The starting design is an antibody Fv modelled against a DUF2188 domain-containing protein from an unclassified Methylobacterium. It sits across a strand, a short loop and the helix that follows, with VL making most of the contacts. Every structure here is a model, and every statement about binding is a prediction computed from the modelled interface, not a measurement.

Target sequence: MARERFTVNPNGDKGWTVKKGGAVIANTATQEDGIDRAVTAAKKVENGGGKAQVLIKNREGKVRDERTYGDDPNPPKG

Starting design: VH: EVQLQESGAELMKPGASVKISCKATGYIFPKDRIEWIKQRPGHSLEWIGEILIVIGRAYYNEKVKGKVTFTADASSNTAYMQLSSLTSEDSAVYYCARRLRGILYWGQGTTLTVSS VL: DIELTQSPATLSVTPGDSVSLSCRASQSIYETLHWYQQKSHESPRLLIKYADVLMSGIPSRFSGSGSGTDFTLSINSVETEDFGVYFCQQVSSRPLTFGGGTKLDIK

Here is the predicted structure of the unmutated complex.
Amino acid sequence: MARERFTVNPNGDKGWTVKKGGAVIANTATQEDGIDRAVTAAKKVENGGGKAQVLIKNREGKVRDERTYGDDPNPPKG
Amino acid sequence: EVQLQESGAELMKPGASVKISCKATGYIFPKDRIEWIKQRPGHSLEWIGEILIVIGRAYYNEKVKGKVTFTADASSNTAYMQLSSLTSEDSAVYYCARRLRGILYWGQGTTLTVSS
Amino acid sequence: DIELTQSPATLSVTPGDSVSLSCRASQSIYETLHWYQQKSHESPRLLIKYADVLMSGIPSRFSGSGSGTDFTLSINSVETEDFGVYFCQQVSSRPLTFGGGTKLDIK
């Protein structure tokens, strides 16, 4: 299975945007809430047997942290 | 496990000031915050604001500007909310809450009664 | 400020009934909505985060759904301990705001 990508991105002066594969799934007031939203979604993918990653960006938009969920690196192809 | 203990009930006269405390037991990480919520009888819950307890950075609802001041003492893991120039509109239960990994853990509430 | 409108204000039911409580946001908050239960003389308790994620220790008869502006808390087969007031909260932007609450009463 392809690894789902969640990103936690700055959104203007005061907020954060959480994206799943480029689609916005949340705006949050704080980075911490954005991270929790992304991690919650990634853990849901993991609990369903999938793989996910969470990329956390700083205020300048640079990735500062990556978290990986699910450790099935070679799922069978159909 | 983190638990929050608020100071006891307060009976105050109009025009006074009061300081409500919220002590967290357990570890407080640098980005943990204490939020303050007001609940008047017959009214909804109102978010007053928050303070990052270790660094002392505070955010306020604009509706409480000039009424409320947050402080914190990191060495005792205690947050404080001071309300000034009390009126009957300030009579309410005041909750402190800790946001930890998106989850809000609540104190028991402090009842403030302002009467002449 | 993002306004949350809960309906109905009061819902009277018999234990065993299934119910749905509504929360509507004044603008899209995606799924950044939490549901709380508050019993008389108690602090609120978080039931559901992010619209549909049931918190550990909360009975499976509770569920949540919705996104954008329309959200629903469902209780399948209400039990006597479920009576109380239910609040929604948005955490999309400051100030964080709560709905006005729905009181779940015994009929």

Residues are numbered sequentially along each chain, not by an antibody scheme. On the target's strand, VL Tyr30 lies over Val24, Ile25 and Ala26, VL Thr32 rests on Ala26, and VL Ser92 hydrogen-bonds to the backbone of Asn27. The target's loop residue Ala29 meets VL Ser92 and Arg94. Along the helix, salt bridges join VH Arg33 to target Asp33, VL Lys49 to Asp36 and VL Glu31 to Arg37, and VL Asp52 pairs with target Lys44. VL Tyr50 lies against the target's Asp36, Arg37 and Thr40. Each round is judged against the parent sequence, the best design up to that point.

Round 1 changes VH lysine 31 to histidine, VL glutamate 31 to tyrosine and VL threonine 32 to alanine, and the variant scores far below the starting design. The original residues rest on target Glu32, pair with Arg37 and cover Ala26, respectively. The variant cannot be placed reliably on the target. Losing the charge opposite Arg37 is a plausible cause, but the three effects cannot be separated.

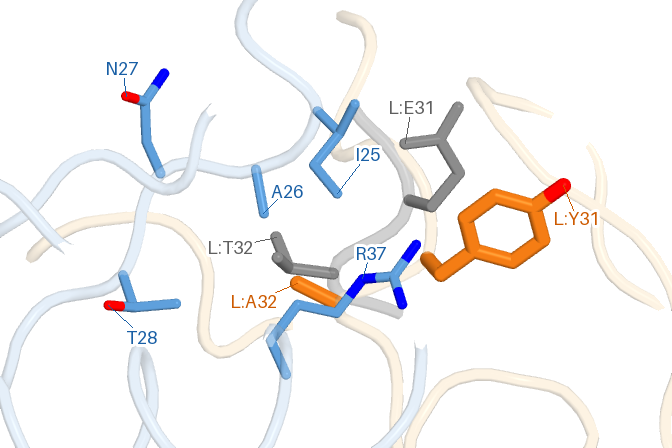
VL glutamate 31 to tyrosine and threonine 32 to alanine near target Ala26, Thr28 and Arg37, with old side chains in gray, new ones in orange and target residues in blue. Each close-up shows one of several predicted models, with close polar atoms joined by dashes; the text counts only contacts that most of the models share.

In round 2, VL glutamate 31 to aspartate is predicted to be beneficial. Both acids form the salt bridge with target Arg37, and the neighbouring VL Thr32 actually eases away from Ala26. The contacts therefore show no obvious gain, although a side chain shorter by one methylene may give up less freedom when it pairs. Asp31 enters the parent sequence.

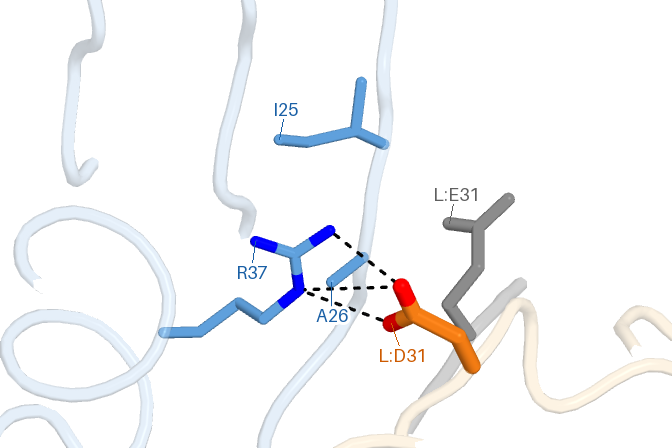
VL glutamate 31 to aspartate, with target Ile25, Ala26 and Arg37.

Round 3 tests VL valine 53 to threonine, which is predicted to be neutral. These similarly shaped side chains both rest on target Thr40, so the spot seems to accept a hydroxyl in place of a methyl. VH Lys31 also settles against target Glu32 and VL Thr32 against Ala26, without a net benefit. Valine stays.

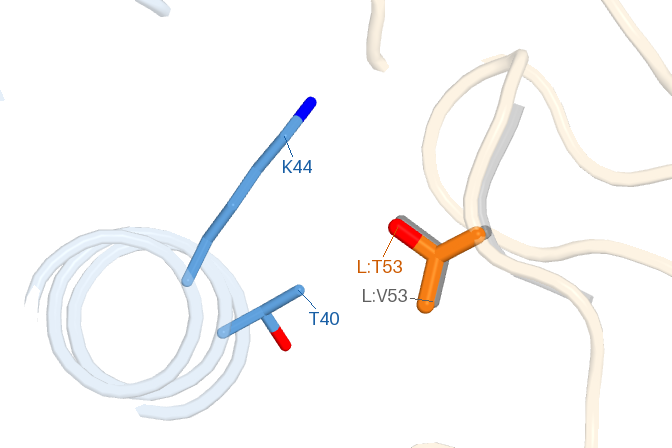
VL valine 53 to threonine beside target Thr40 and Lys44.

Round 4 pairs VL tyrosine 30 to leucine with VL arginine 94 to valine, and the modelled interaction gets weaker. The tyrosine ring spans target Val24 through Ala26, whereas leucine covers only Ala26. Arg94 lies against target Ala29 and hydrogen-bonds to its backbone, but valine only grazes it. Both substitutions shrink the covered surface, which a new hydrogen bond from VL Lys49 to target Thr40 apparently cannot offset. Neither is kept.

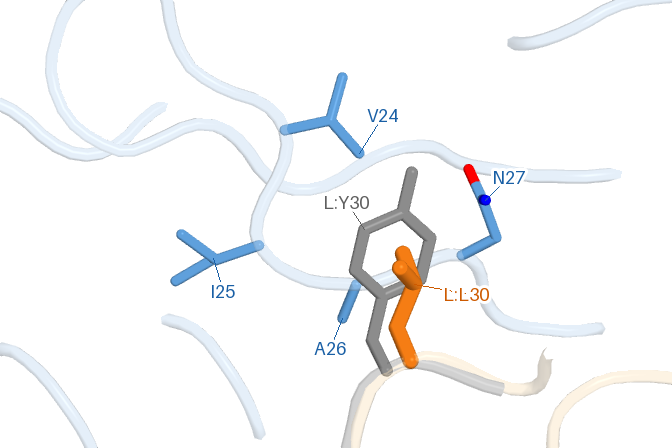
VL tyrosine 30 to leucine over target Val24 to Asn27.

With VL threonine 32 to valine and VL arginine 94 to tyrosine, the round 5 variant is predicted to bind more tightly. Thr32 merely brushes the target's strand, while valine packs against Ala26 and Thr28, suggesting that a nonpolar branch suits these methyl-bearing residues. Tyr94 gives up arginine's hydrogen bond but still covers target Ala29. The benefit belongs to the pair, and both pass into the parent sequence.

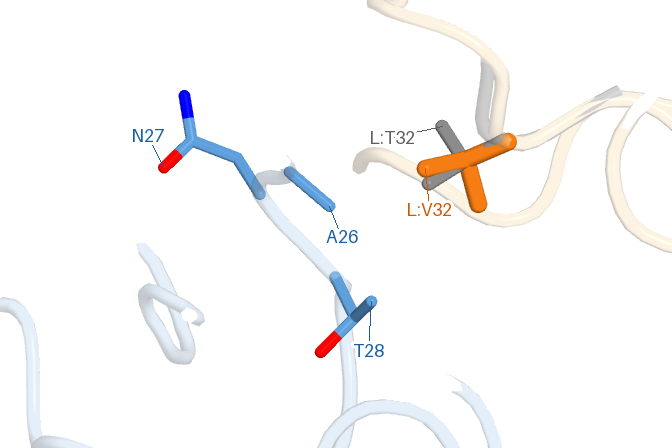
VL threonine 32 to valine against target Ala26, Asn27 and Thr28.

Round 6 makes three VL substitutions, tyrosine 30 to histidine, tyrosine 50 to asparagine and serine 92 to histidine, and is expected to hurt considerably. Tyr50 hydrogen-bonds to target Asp36 and the backbone of Asp33 and Arg37 while packing along the helix; asparagine retains only packing on Arg37. His30 no longer reaches target Val24, and His92 rests on Asn27 without serine's hydrogen bond. VL Val32 shifts from target Ala26 to Arg37, VL Val53 leaves Thr40, and VL Val91 meets Asp33. Tyr50 has the most to lose, but its share is not isolated. The parent sequence stands.

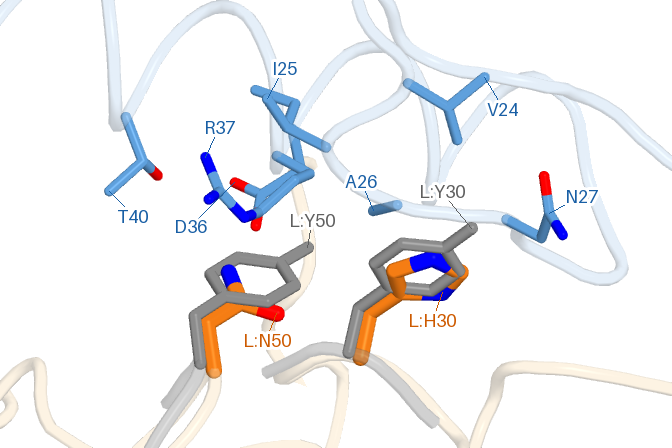
VL tyrosine 50 to asparagine and tyrosine 30 to histidine, with target Val24 to Asn27, Asp36, Arg37 and Thr40.

In round 7, VH arginine 101 to asparagine together with VH glycine 102 to lysine is predicted to be strongly deleterious. The original CDR-H3 residues only skim target Asp36, yet the variant has no dependable docked position. Such light contacts do not explain the result. Glycine may permit a loop shape, or leave room, that lysine cannot. Both substitutions are dropped.

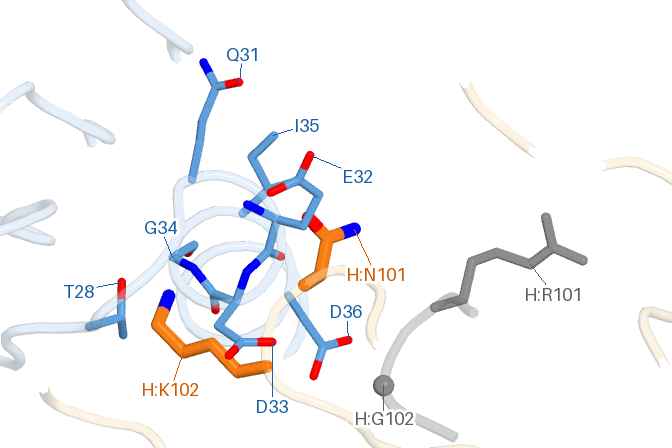
VH glycine 102 to lysine and arginine 101 to asparagine, laid onto the earlier design's pose near target Gln31 to Asp36.

Round 8 changes VH arginine 99 to lysine and scores about level with the parent sequence. Either residue forms a salt bridge with target Asp33, which suggests that the charge matters more here than the group carrying it. The substitution is not adopted in this round.

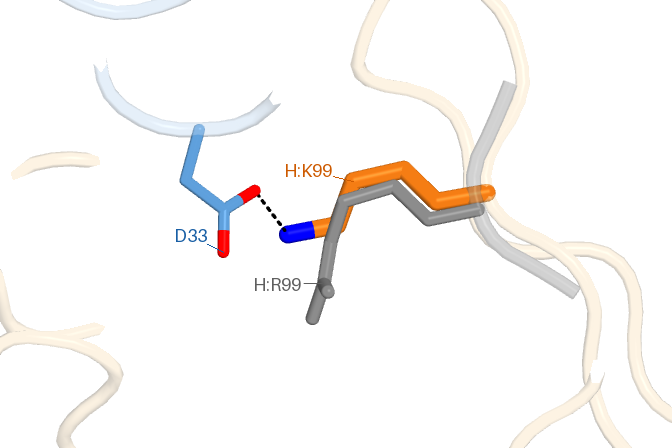
VH arginine 99 to lysine opposite target Asp33.

Round 9 changes VH arginine 33 to asparagine, and the modelled interaction gets much weaker. Arginine lies against target Thr30 and forms a salt bridge with Asp33, while the short, neutral asparagine makes only a glancing contact with Glu32. This single substitution establishes the position's importance in the model, probably because the acidic start of the helix calls for both reach and positive charge. Arginine remains.

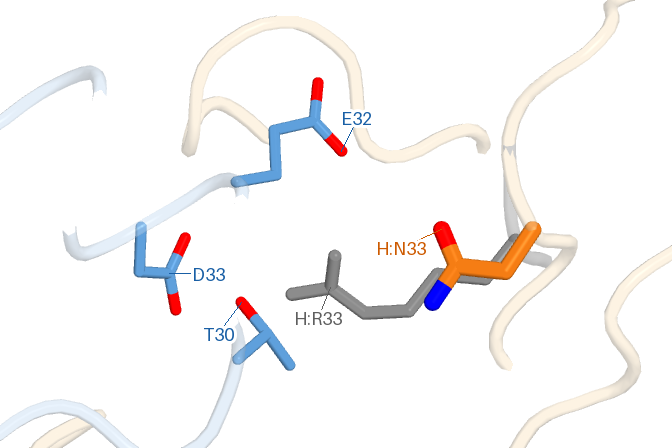
VH arginine 33 to asparagine near target Thr30, Glu32 and Asp33.

Round 10 combines three VH substitutions, phenylalanine 29 to tyrosine, arginine 99 to lysine and leucine 104 to valine, and is expected to help. Positions 29 and 104 make no lasting target contact before or after, and Lys99 preserves the bridge to target Asp33. Elsewhere, VL Val91 now packs against that same aspartate. Because Lys99 alone is neutral, the gain may involve indirect adjustment of the loops by one or both of the other substitutions. All three join the parent sequence.

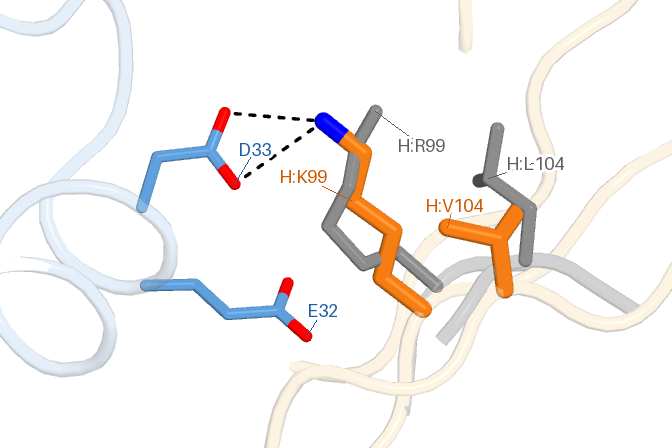
VH arginine 99 to lysine and leucine 104 to valine, with target Glu32 and Asp33.

In round 11, VL lysine 49 to tyrosine and VL valine 91 to tryptophan give a variant predicted to bind much more weakly. Tyr49 forfeits the salt bridge with target Asp36 and scarcely reaches Thr40. Val91 packs against target Asp33 and shares a backbone hydrogen bond with Ala29, whereas tryptophan only brushes Thr28 and Asp33, perhaps being too bulky to seat. VL Val32 loses target Thr28, and VH Arg33 leaves Thr30 and trades Glu32 for Asp33. New polar contacts from VH Lys31 to target Glu32 and VH Arg101 to Asp36 do not rescue the variant, which is set aside.

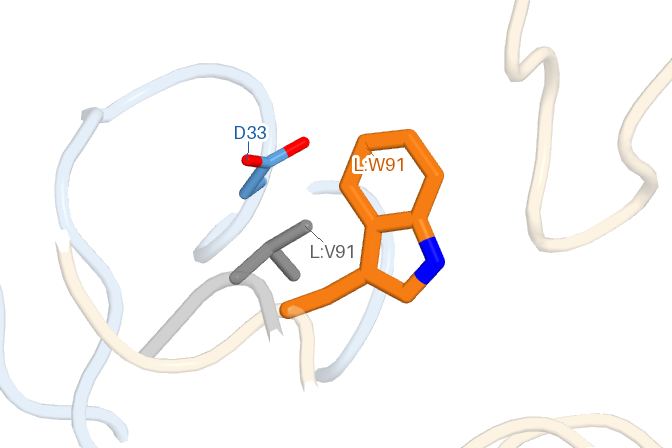
VL valine 91 to tryptophan beside target Asp33.

Round 12 introduces VH lysine 31 to aspartate, VH leucine 52 to valine and VL tyrosine 94 to phenylalanine, with a predicted neutral result. VH Asp31 loses lysine's hydrogen bond to target Gln31, and VH position 52 has no persistent contact with either residue. Phe94 covers target Ala29 and Thr30 just as tyrosine does. Unless opposing effects cancel, neither that hydrogen bond nor the tyrosine hydroxyl contributes much. The parent sequence is unchanged.

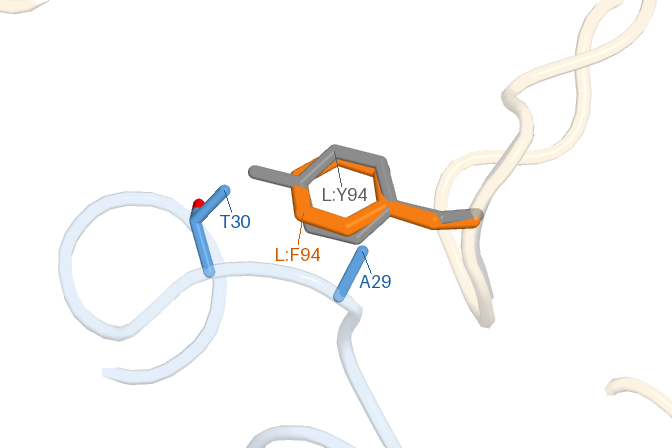
VL tyrosine 94 to phenylalanine over target Ala29 and Thr30.

Round 13, VL tyrosine 30 to asparagine with VL aspartate 31 to glycine, scores below the parent sequence. Asparagine makes only faint contact with target Ile25 through Asn27, where tyrosine covers Val24 through Ala26, and glycine has no side chain to pair with Arg37. Either loss could account for the decline, and both original residues stay.

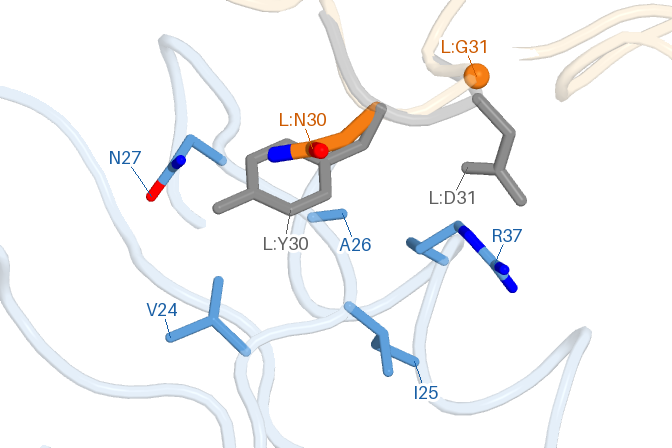
VL tyrosine 30 to asparagine and aspartate 31 to glycine, with target Val24 to Asn27 and Arg37.

Round 14 changes VH leucine 100 to histidine, VH arginine 101 to threonine and VL lysine 49 to arginine, and is expected to hurt. His100 loses leucine's marginal contact with target Glu32, Thr101 grazes Asp36 as arginine does, and Arg49 keeps the bridge to Asp36. VL Val91, however, stops packing on target Asp33. The direct contacts explain little, though a disturbed CDR-H3 or reduced positive charge near the acidic helix may contribute. The variant is not retained.

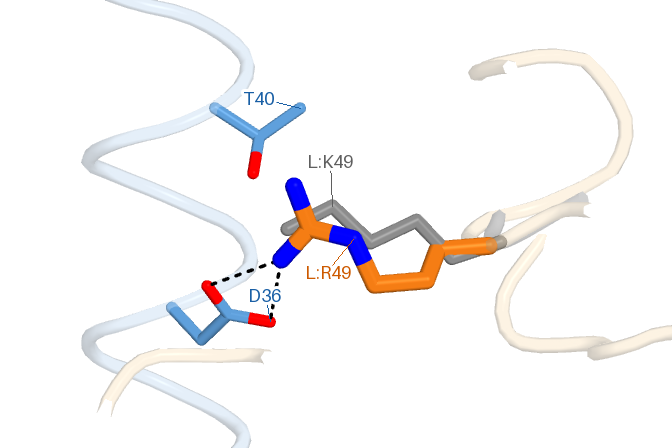
VL lysine 49 to arginine near target Asp36 and Thr40.

Round 15 brings together VH arginine 33 to serine, VL valine 91 to aspartate and VL serine 92 to phenylalanine, and scores far below the parent sequence. No trustworthy binding pose emerges. In the parent, VH Arg33 contacts target Thr30 and pairs with Glu32, while the two VL residues hydrogen-bond to the backbone at Asn27 and Ala29. Removing the arginine is already costly in round 9, and an aspartate at VL 91 would probably repel target Asp33. None of these substitutions is kept.

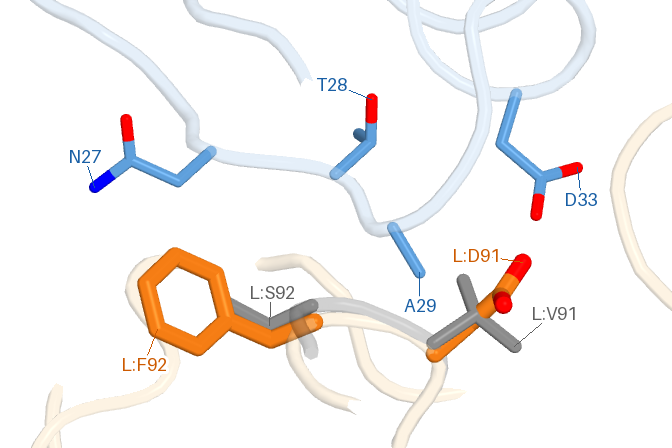
VL serine 92 to phenylalanine and valine 91 to aspartate, laid onto the earlier design's pose near target Asn27, Thr28, Ala29 and Asp33.

In round 16, VL lysine 49 to isoleucine is predicted to be deleterious. Isoleucine cannot form the salt bridge with target Asp36 and only skims Thr40, and VL Val91 again loses its packing on Asp33. Made alone, the substitution shows that this framework lysine contributes in the model, most likely through its charge. Lysine stays.

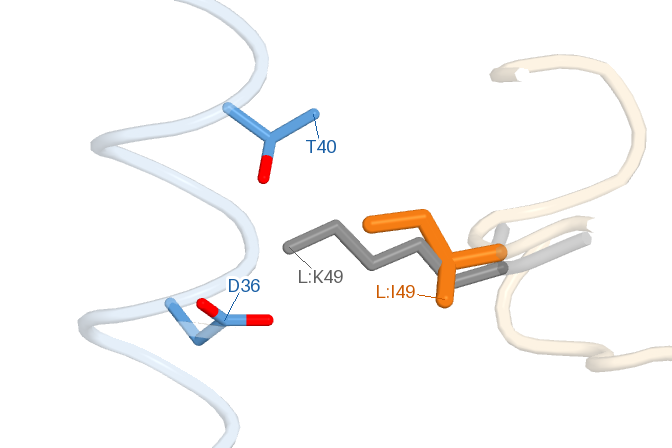
VL lysine 49 to isoleucine near target Asp36 and Thr40.

The best design is the parent sequence established in round 10, which scores far above the start and has a confidently modelled interface. It carries Tyr29, Lys99 and Val104 in VH, and Asp31, Val32 and Tyr94 in VL.

Final design: VH: EVQLQESGAELMKPGASVKISCKATGYIYPKDRIEWIKQRPGHSLEWIGEILIVIGRAYYNEKVKGKVTFTADASSNTAYMQLSSLTSEDSAVYYCARKLRGIVYWGQGTTLTVSS VL: DIELTQSPATLSVTPGDSVSLSCRASQSIYDVLHWYQQKSHESPRLLIKYADVLMSGIPSRFSGSGSGTDFTLSINSVETEDFGVYFCQQVSSYPLTFGGGTKLDIK

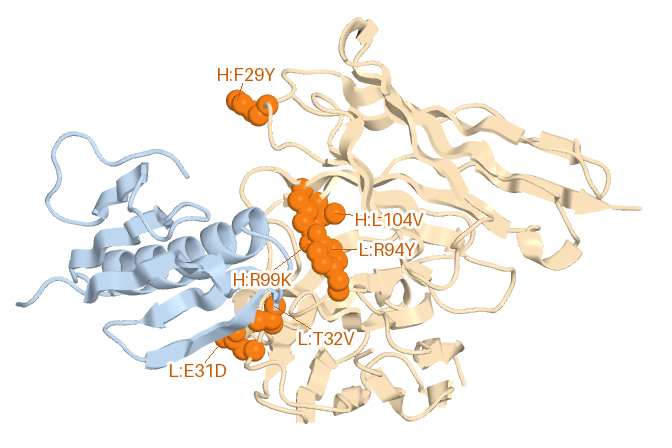
The whole final complex, with the target in pale blue, the binder in pale orange and side chains that differ from the start as orange spheres.

Against this target, the predictions favor complementary charges along the helix: arginine at VH 33 for Glu32 or Asp33, lysine or arginine at VH 99 for Asp33, lysine at VL 49 for Asp36, and aspartate over glutamate at VL 31 for Arg37. Largely on the evidence of combined substitutions, they also favor broad packing, with tyrosine at VL 30 over the target's strand, valine at VL 32 against Ala26 and Thr28, tyrosine at VL 50 along the helix, and an aromatic ring at VL 94 over Ala29 and Thr30. Compact Val91 and Ser92 in VL appear to suit the close backbone pairing at the target's loop, while VL 53 accepts valine or threonine. The predictions argue against neutral replacements at VH 33 and VL 49 and, less conclusively, against shrinking VL Tyr30 or Tyr50, enlarging VL 91 or 92, or altering VH 100 to 102 merely because those residues make little contact.